# A nanobody against mannose-6-phosphate isomerase

The site on this cupin-superfamily mannose-6-phosphate isomerase posed a mixed chemical problem. Its strands and loops displayed leucines among many acidic side chains, so a binder had to cover hydrophobic surface while accommodating carboxylates that are costly to strip of water.

Target sequence: MTIDFKDHGKEPYVFNIEDATMKNKNFRTTIWTGEKLQVTLMTIPPGDDIGLEVHKGIDQFLRVESGKGLCQMGPSEDNLNFEKEVNAEDVILVPADTWHNVTTLGEEPLKIYSIYAGPDHKPGTVHKTHEDAENDPDEQ

Starting nanobody: EVQLVESGGGLVQAGESLRLSCAASGSVTILLGMGWYRQPPGKQREGVAAIFLGGFTDYAESVKGRFAISKANAKNTVYLQMNSLRPEDTAVYYCKVRFKSKSYWGQGTQVTVSS

Modelled complex:
């Protein structure tokens, strides 16, 4: 099946998330935005990261489909007291209001998908690179 | 801005050791991770070693057991101890830091290992 990389939100939608995540070429692709959930796919190049951030009032689920990373979490941006290596098939659960980042380790891209417990990004958001995400006015 | 200054490179013979250092300065409140990359002659830049805020370290397979990364938090400085050097380790070595989702690179320091 060919994956249509656009936001299919608010419609019933079934797709293979492993296949989509492995085929995603963007730093971030929003695949489905609903009222209570948002699903994004991410590909993080070697030596890059998802970006240090916090989501107020929103729990986040991430699943590693491929690659190796370092997950850091904590109560403030200068206190990331939780540090764990993550590998394919690992799940990362980020509590609401928790600062976090995931950095790609090794020489292969980190391929992950994320489920936000509420929309975090504008529906249909796509960032080709990490720099595009940083320069996106809708992410400010 | 983050500014990086590498030092410690040079010409050595196979089997010898070098210690690289990289000092980070500027308006930096926290570094997510610090690391070393190298660019061998005619090849693309590749990762060598990284150290993170909590002390986690990661190494390229080709340098495990020979290289050791460490940091001095009070000085915002990262070190790379390179032991049992081989001609294949010849490269320009770059310090890299991640700060606020941006990568900052040093100017590089040449390491040349003669046989």

All structures, and all gains, losses and neutral effects described here, were computational estimates rather than measurements. Residues were numbered sequentially along each chain, not by an antibody scheme.

Initially, binder F52 and F56 in CDR2 lay against target L70 and L105, and binder L32 in CDR1 met target L80. Binder D58 and R98 formed salt bridges with target K68 and D49, respectively. Each step made replacements in the template, the best nanobody up to that point.

## CDR2 and the acidic surface facing CDR3

Step 1 combined L53->I in CDR2 with K102->R in CDR3, and predicted affinity decreased. Binder L53 had made a backbone hydrogen bond to target E83, while K102 had no stable partner. The variant could not be placed reliably, so neither replacement could be singled out, and both were dropped.

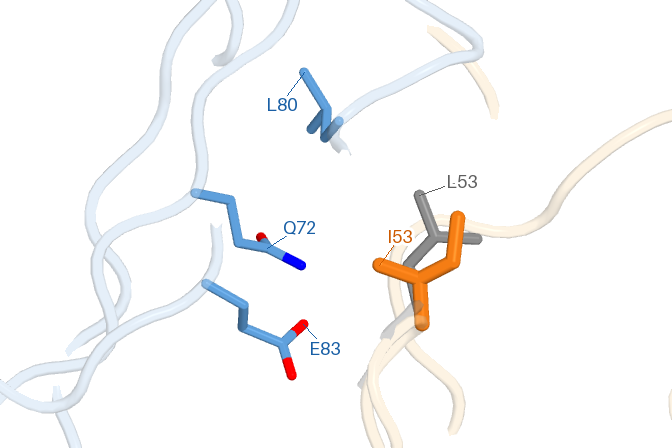
Binder L53->I, with the old side chain gray, the new one orange, and target Q72, L80 and E83 blue. Here and below, any dashes link polar atoms that lie close in one sampled model; the description keeps to bonds found in a majority of the models.

Step 2, S101->D in CDR3, left predicted affinity about the same. The serine had grazed target L52 and E134. Aspartate hydrogen-bonded to the target L52 backbone and rested against G51, but sat near the target's D49 and E134 carboxylates. Repulsion plausibly cancelled the added contacts, and the template kept serine.

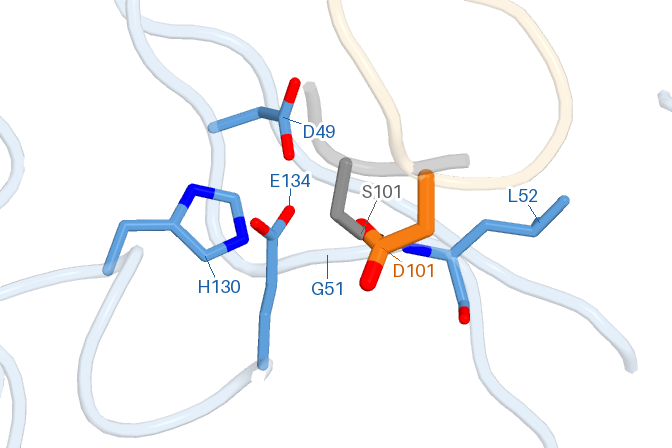
Binder S101->D with target D49, G51, L52 and E134.

Step 3, R98->Y in CDR3, gave a predicted loss. Arginine had paired with target D49, whereas the tyrosine variant had no dependable binding geometry. A neutral ring cannot form that salt bridge, which probably explained the result. Arginine stayed.

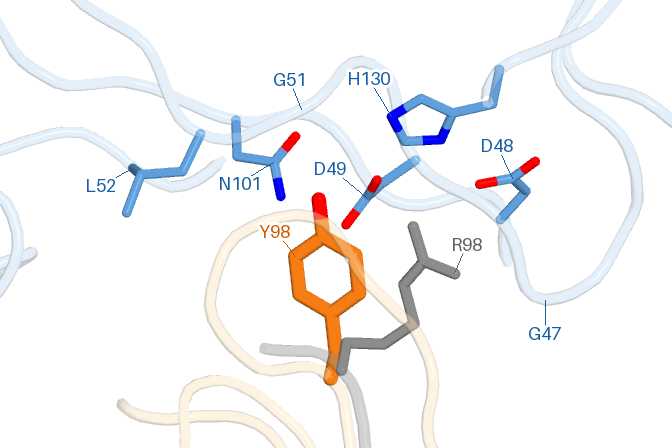
Binder R98->Y, laid onto the template's pose, with target D48, D49 and L52.

In step 4, S103->P in CDR3 was predicted to bind more weakly and was discarded. The serine had no lasting target contact and the variant's placement was uncertain, so contacts offered no explanation. Proline may have distorted the loop by restricting its backbone.

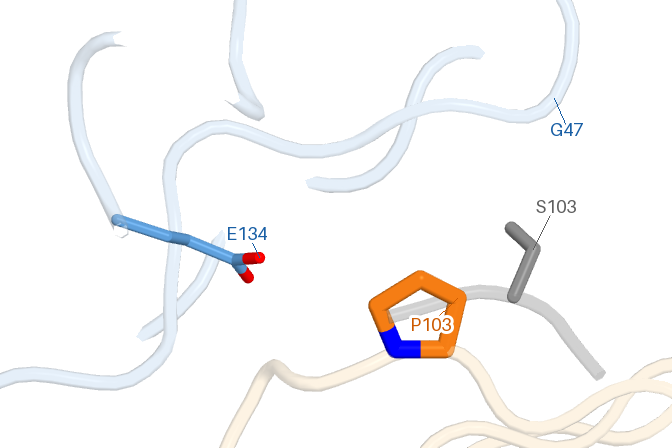
Binder S103->P with target G47 and E134.

## The CDR1 edge and the other binding loops

Step 5, I30->L in CDR1, lowered predicted affinity. Isoleucine had only brushed target D78, and the leucine variant yielded no convincing complex. So marginal a contact explained little, although moving the side-chain branch away from the backbone might have altered the loop's shape. The template was unchanged.

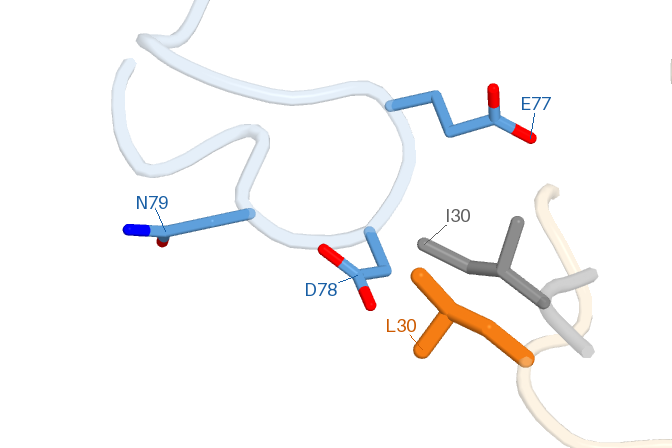
Binder I30->L, laid onto the template's pose, with target E77, D78 and N79.

Step 6 paired G54->R with G55->H in CDR2, and the variant was expected to be a weaker binder. The backbone of binder G54 had hydrogen-bonded to target E83, which G55 just reached. With no trustworthy model of the new interface, the loss could not be assigned to either position. Neither replacement was kept.

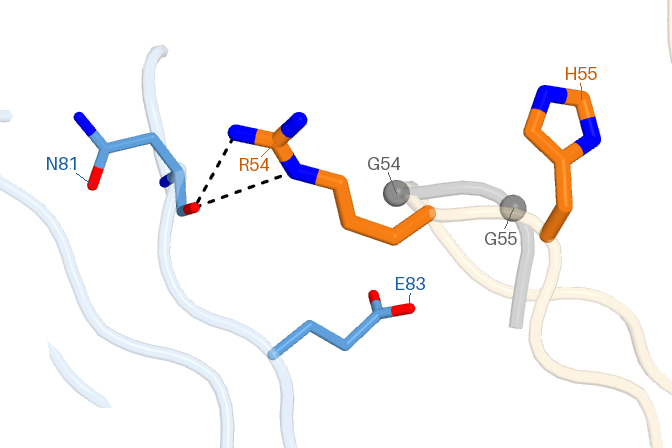
Binder G54->R and G55->H with target N81 and E83.

With R98->F and S101->E in CDR3, predicted affinity was lower in step 7, and both were rejected. The binding mode was unresolved, but phenylalanine could not preserve the salt bridge to target D49, and glutamate added negative charge where serine had skimmed target L52 and E134. Either could have suited this acidic surface poorly.

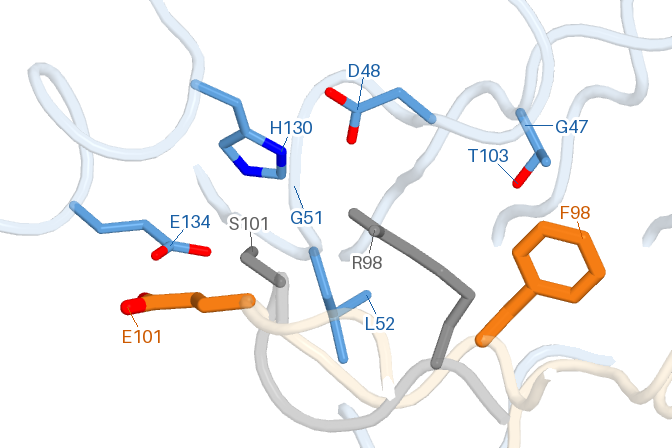
Binder R98->F and S101->E with target D48, L52, H130 and E134.

Step 8, V28->I in CDR1, made no appreciable difference to predicted affinity. Neither side chain engaged the target consistently, so the extra carbon presumably had nothing to bury against. Valine remained.

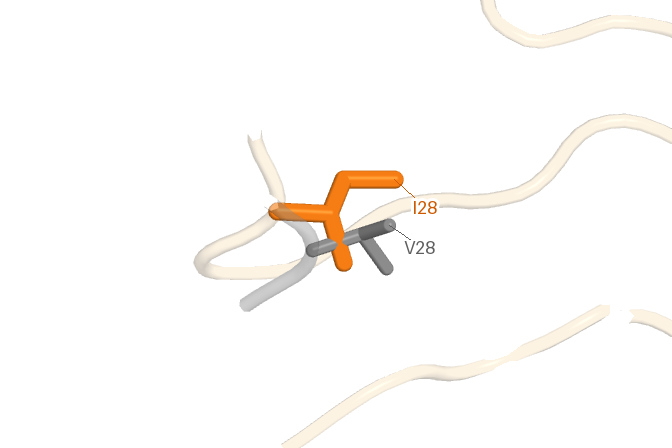
Binder V28->I, with no target residue near enough to draw.

Step 9 introduced L32->W in CDR1 and G55->L in CDR2, and predicted affinity decreased. Binder L32 had leaned on target L80 and hydrogen-bonded through its backbone to Q72, while binder G55 lay at the fringe of target E83. The variant found no clear orientation and was set aside. Tryptophan may have been too bulky, but its effect was not isolated.

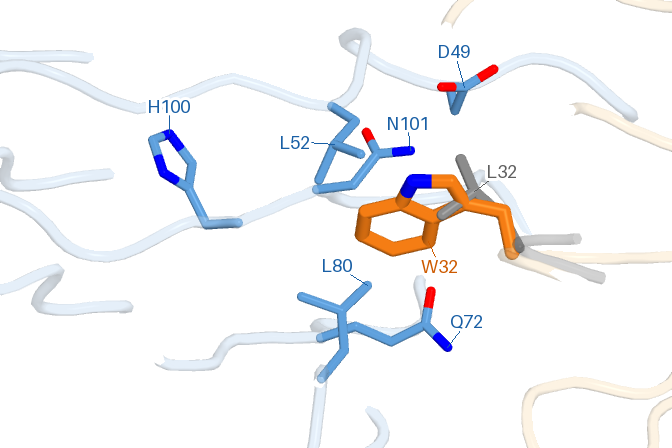
Binder L32->W with target L52, Q72 and L80.

Step 10, G54->S in CDR2, produced a predicted loss, so glycine stayed. The model was too uncertain to show whether the backbone hydrogen bond to target E83 survived. Perhaps a small polar side chain sacrificed glycine's flexibility without offering useful packing in return.

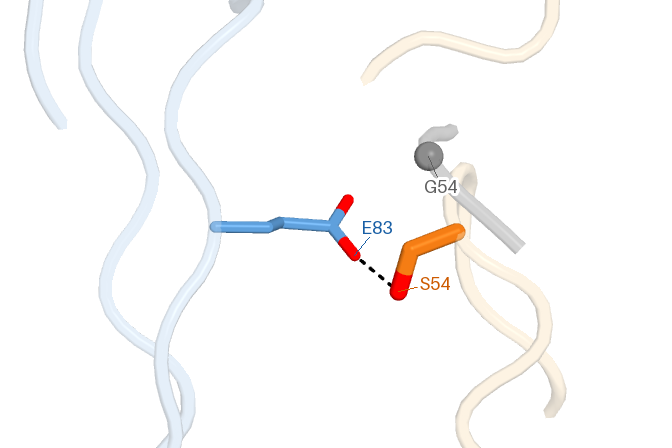
Binder G54->S with target E83.

In step 11, I30->V in CDR1 was predicted to bind more tightly and became the template. Valine, like isoleucine, made only glancing contact with target D78, so the contacts did not explain the gain. Together with the leucine result, it suggested that the loop preferred a compact, beta-branched residue here.

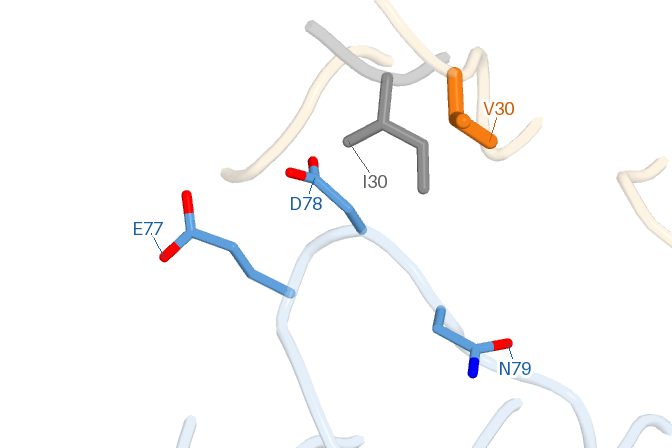
Binder I30->V with target E77, D78 and N79.

## Around the target's leucines and strands

Step 12 combined R98->K with S101->H in CDR3, and predicted affinity increased greatly. Lysine preserved the salt bridge to target D49. Where serine had scarcely reached target L52, histidine lay against it and hydrogen-bonded to its backbone. In CDR1, binder V30 now settled against target D78, and binder L32 against target L52.

Histidine plausibly offered the backbone bond seen with aspartate without the repelling charge, although neither replacement was tested alone. Both entered the template.

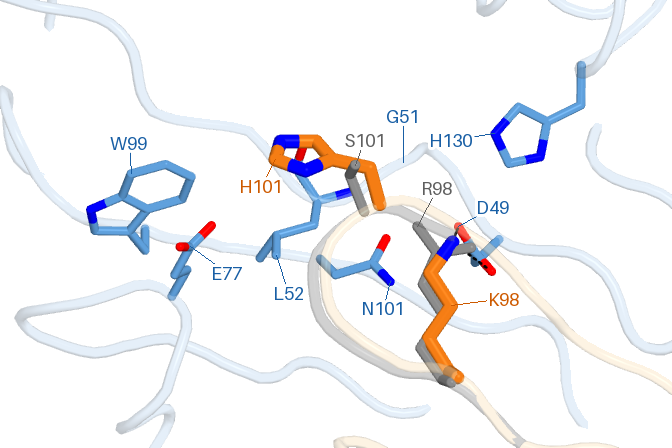
Binder R98->K and S101->H with target D49, L52 and W99.

Step 13, F52->L in CDR2, caused a large predicted loss. The phenyl ring had spanned target L70, T103 and L105, and no reliable arrangement emerged without it. Leucine, though hydrophobic, probably lacked the broad, flat surface needed to cover this patch. Phenylalanine was retained.

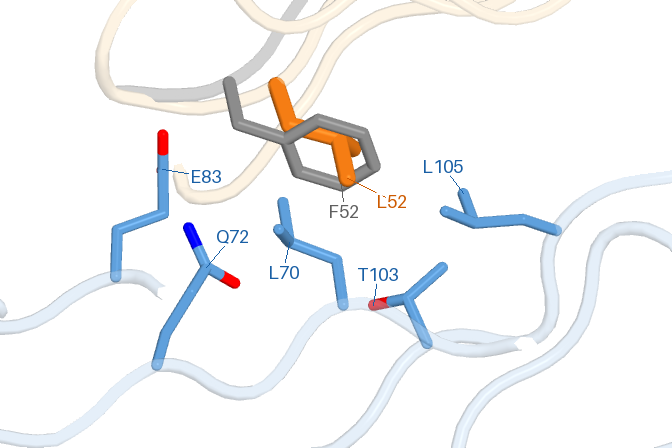
Binder F52->L with target L70, T103 and L105.

After L32->N in CDR1, the step 14 variant was expected to be a much weaker binder. Asparagine kept the backbone bond to target Q72 and the contact with L80, and added hydrogen bonds to the target backbone at E77 and L80, but lost leucine's contact with target L52. Elsewhere, binder T29 gained a hydrogen bond to target D78, and binder L53 met target N79.

The new polar bonds, which must compete with water, apparently did not repay the lost hydrophobic burial. The template kept leucine.

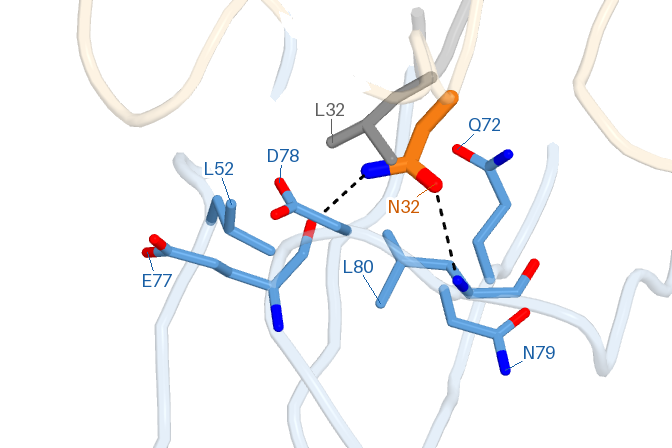
Binder L32->N with target L52, Q72, E77 and L80.

Step 15 joined G54->L in CDR2 with F99->H in CDR3, and predicted affinity was higher. Binder L54 retained the backbone bond to target E83 and laid its side chain along target N81, F82 and E83. Binder position 99 had no persistent contact before or after, while binder T29 gained a hydrogen bond to target D78. The added packing could explain the contrast with serine at position 54, but the replacements' contributions were not separated. Both were carried forward.

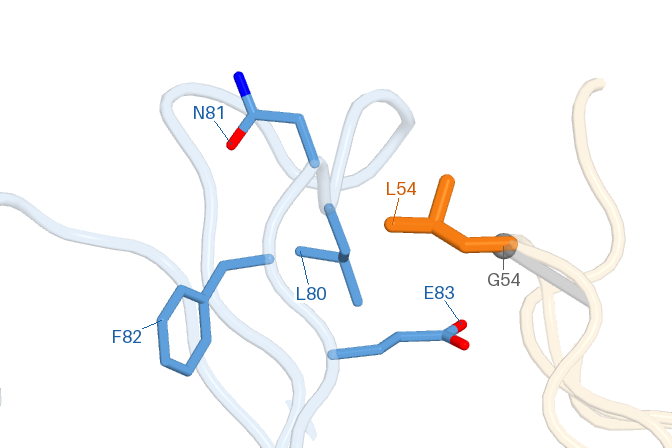
Binder G54->L with target L80, N81, F82 and E83.

## The whole interface

The best design carried I30->V, G54->L, R98->K, F99->H and S101->H, and was predicted to bind far more tightly than the starting nanobody, with a confidently modelled interface.

Final sequence: EVQLVESGGGLVQAGESLRLSCAASGSVTVLLGMGWYRQPPGKQREGVAAIFLLGFTDYAESVKGRFAISKANAKNTVYLQMNSLRPEDTAVYYCKVKHKHKSYWGQGTQVTVSS

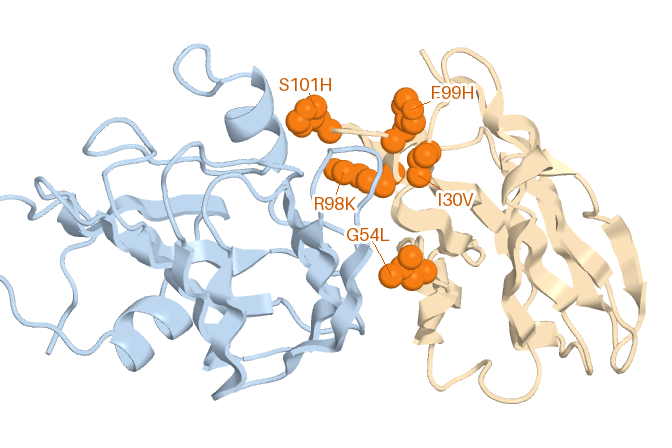
The final complex, with the target pale blue, the binder pale orange and side chains that differ from the start as orange spheres.

The predictions favored hydrophobic cover for the target's leucines: aromatic binder F52 and F56 over target L70 and L105, and aliphatic binder L32 against target L52 and L80. Binder L53 and L54 combined packing with backbone bonds to target E83, and compact valine suited binder position 30.

Around that core, the favored design matched charges, with binder K98, K100 and D58 opposite target D49, E77 and K68, respectively. Binder H101 supplied a ring that could both hydrogen-bond to the target L52 backbone and rest against target L52 and W99.

The predictions argued against exchanging the binder's positive charge at 98 for an aromatic ring, shrinking F52, making L32 polar or placing proline at 103. Extra hydrogen bonds brought no predicted gain when they came with like charges nearby or with lost hydrophobic contact.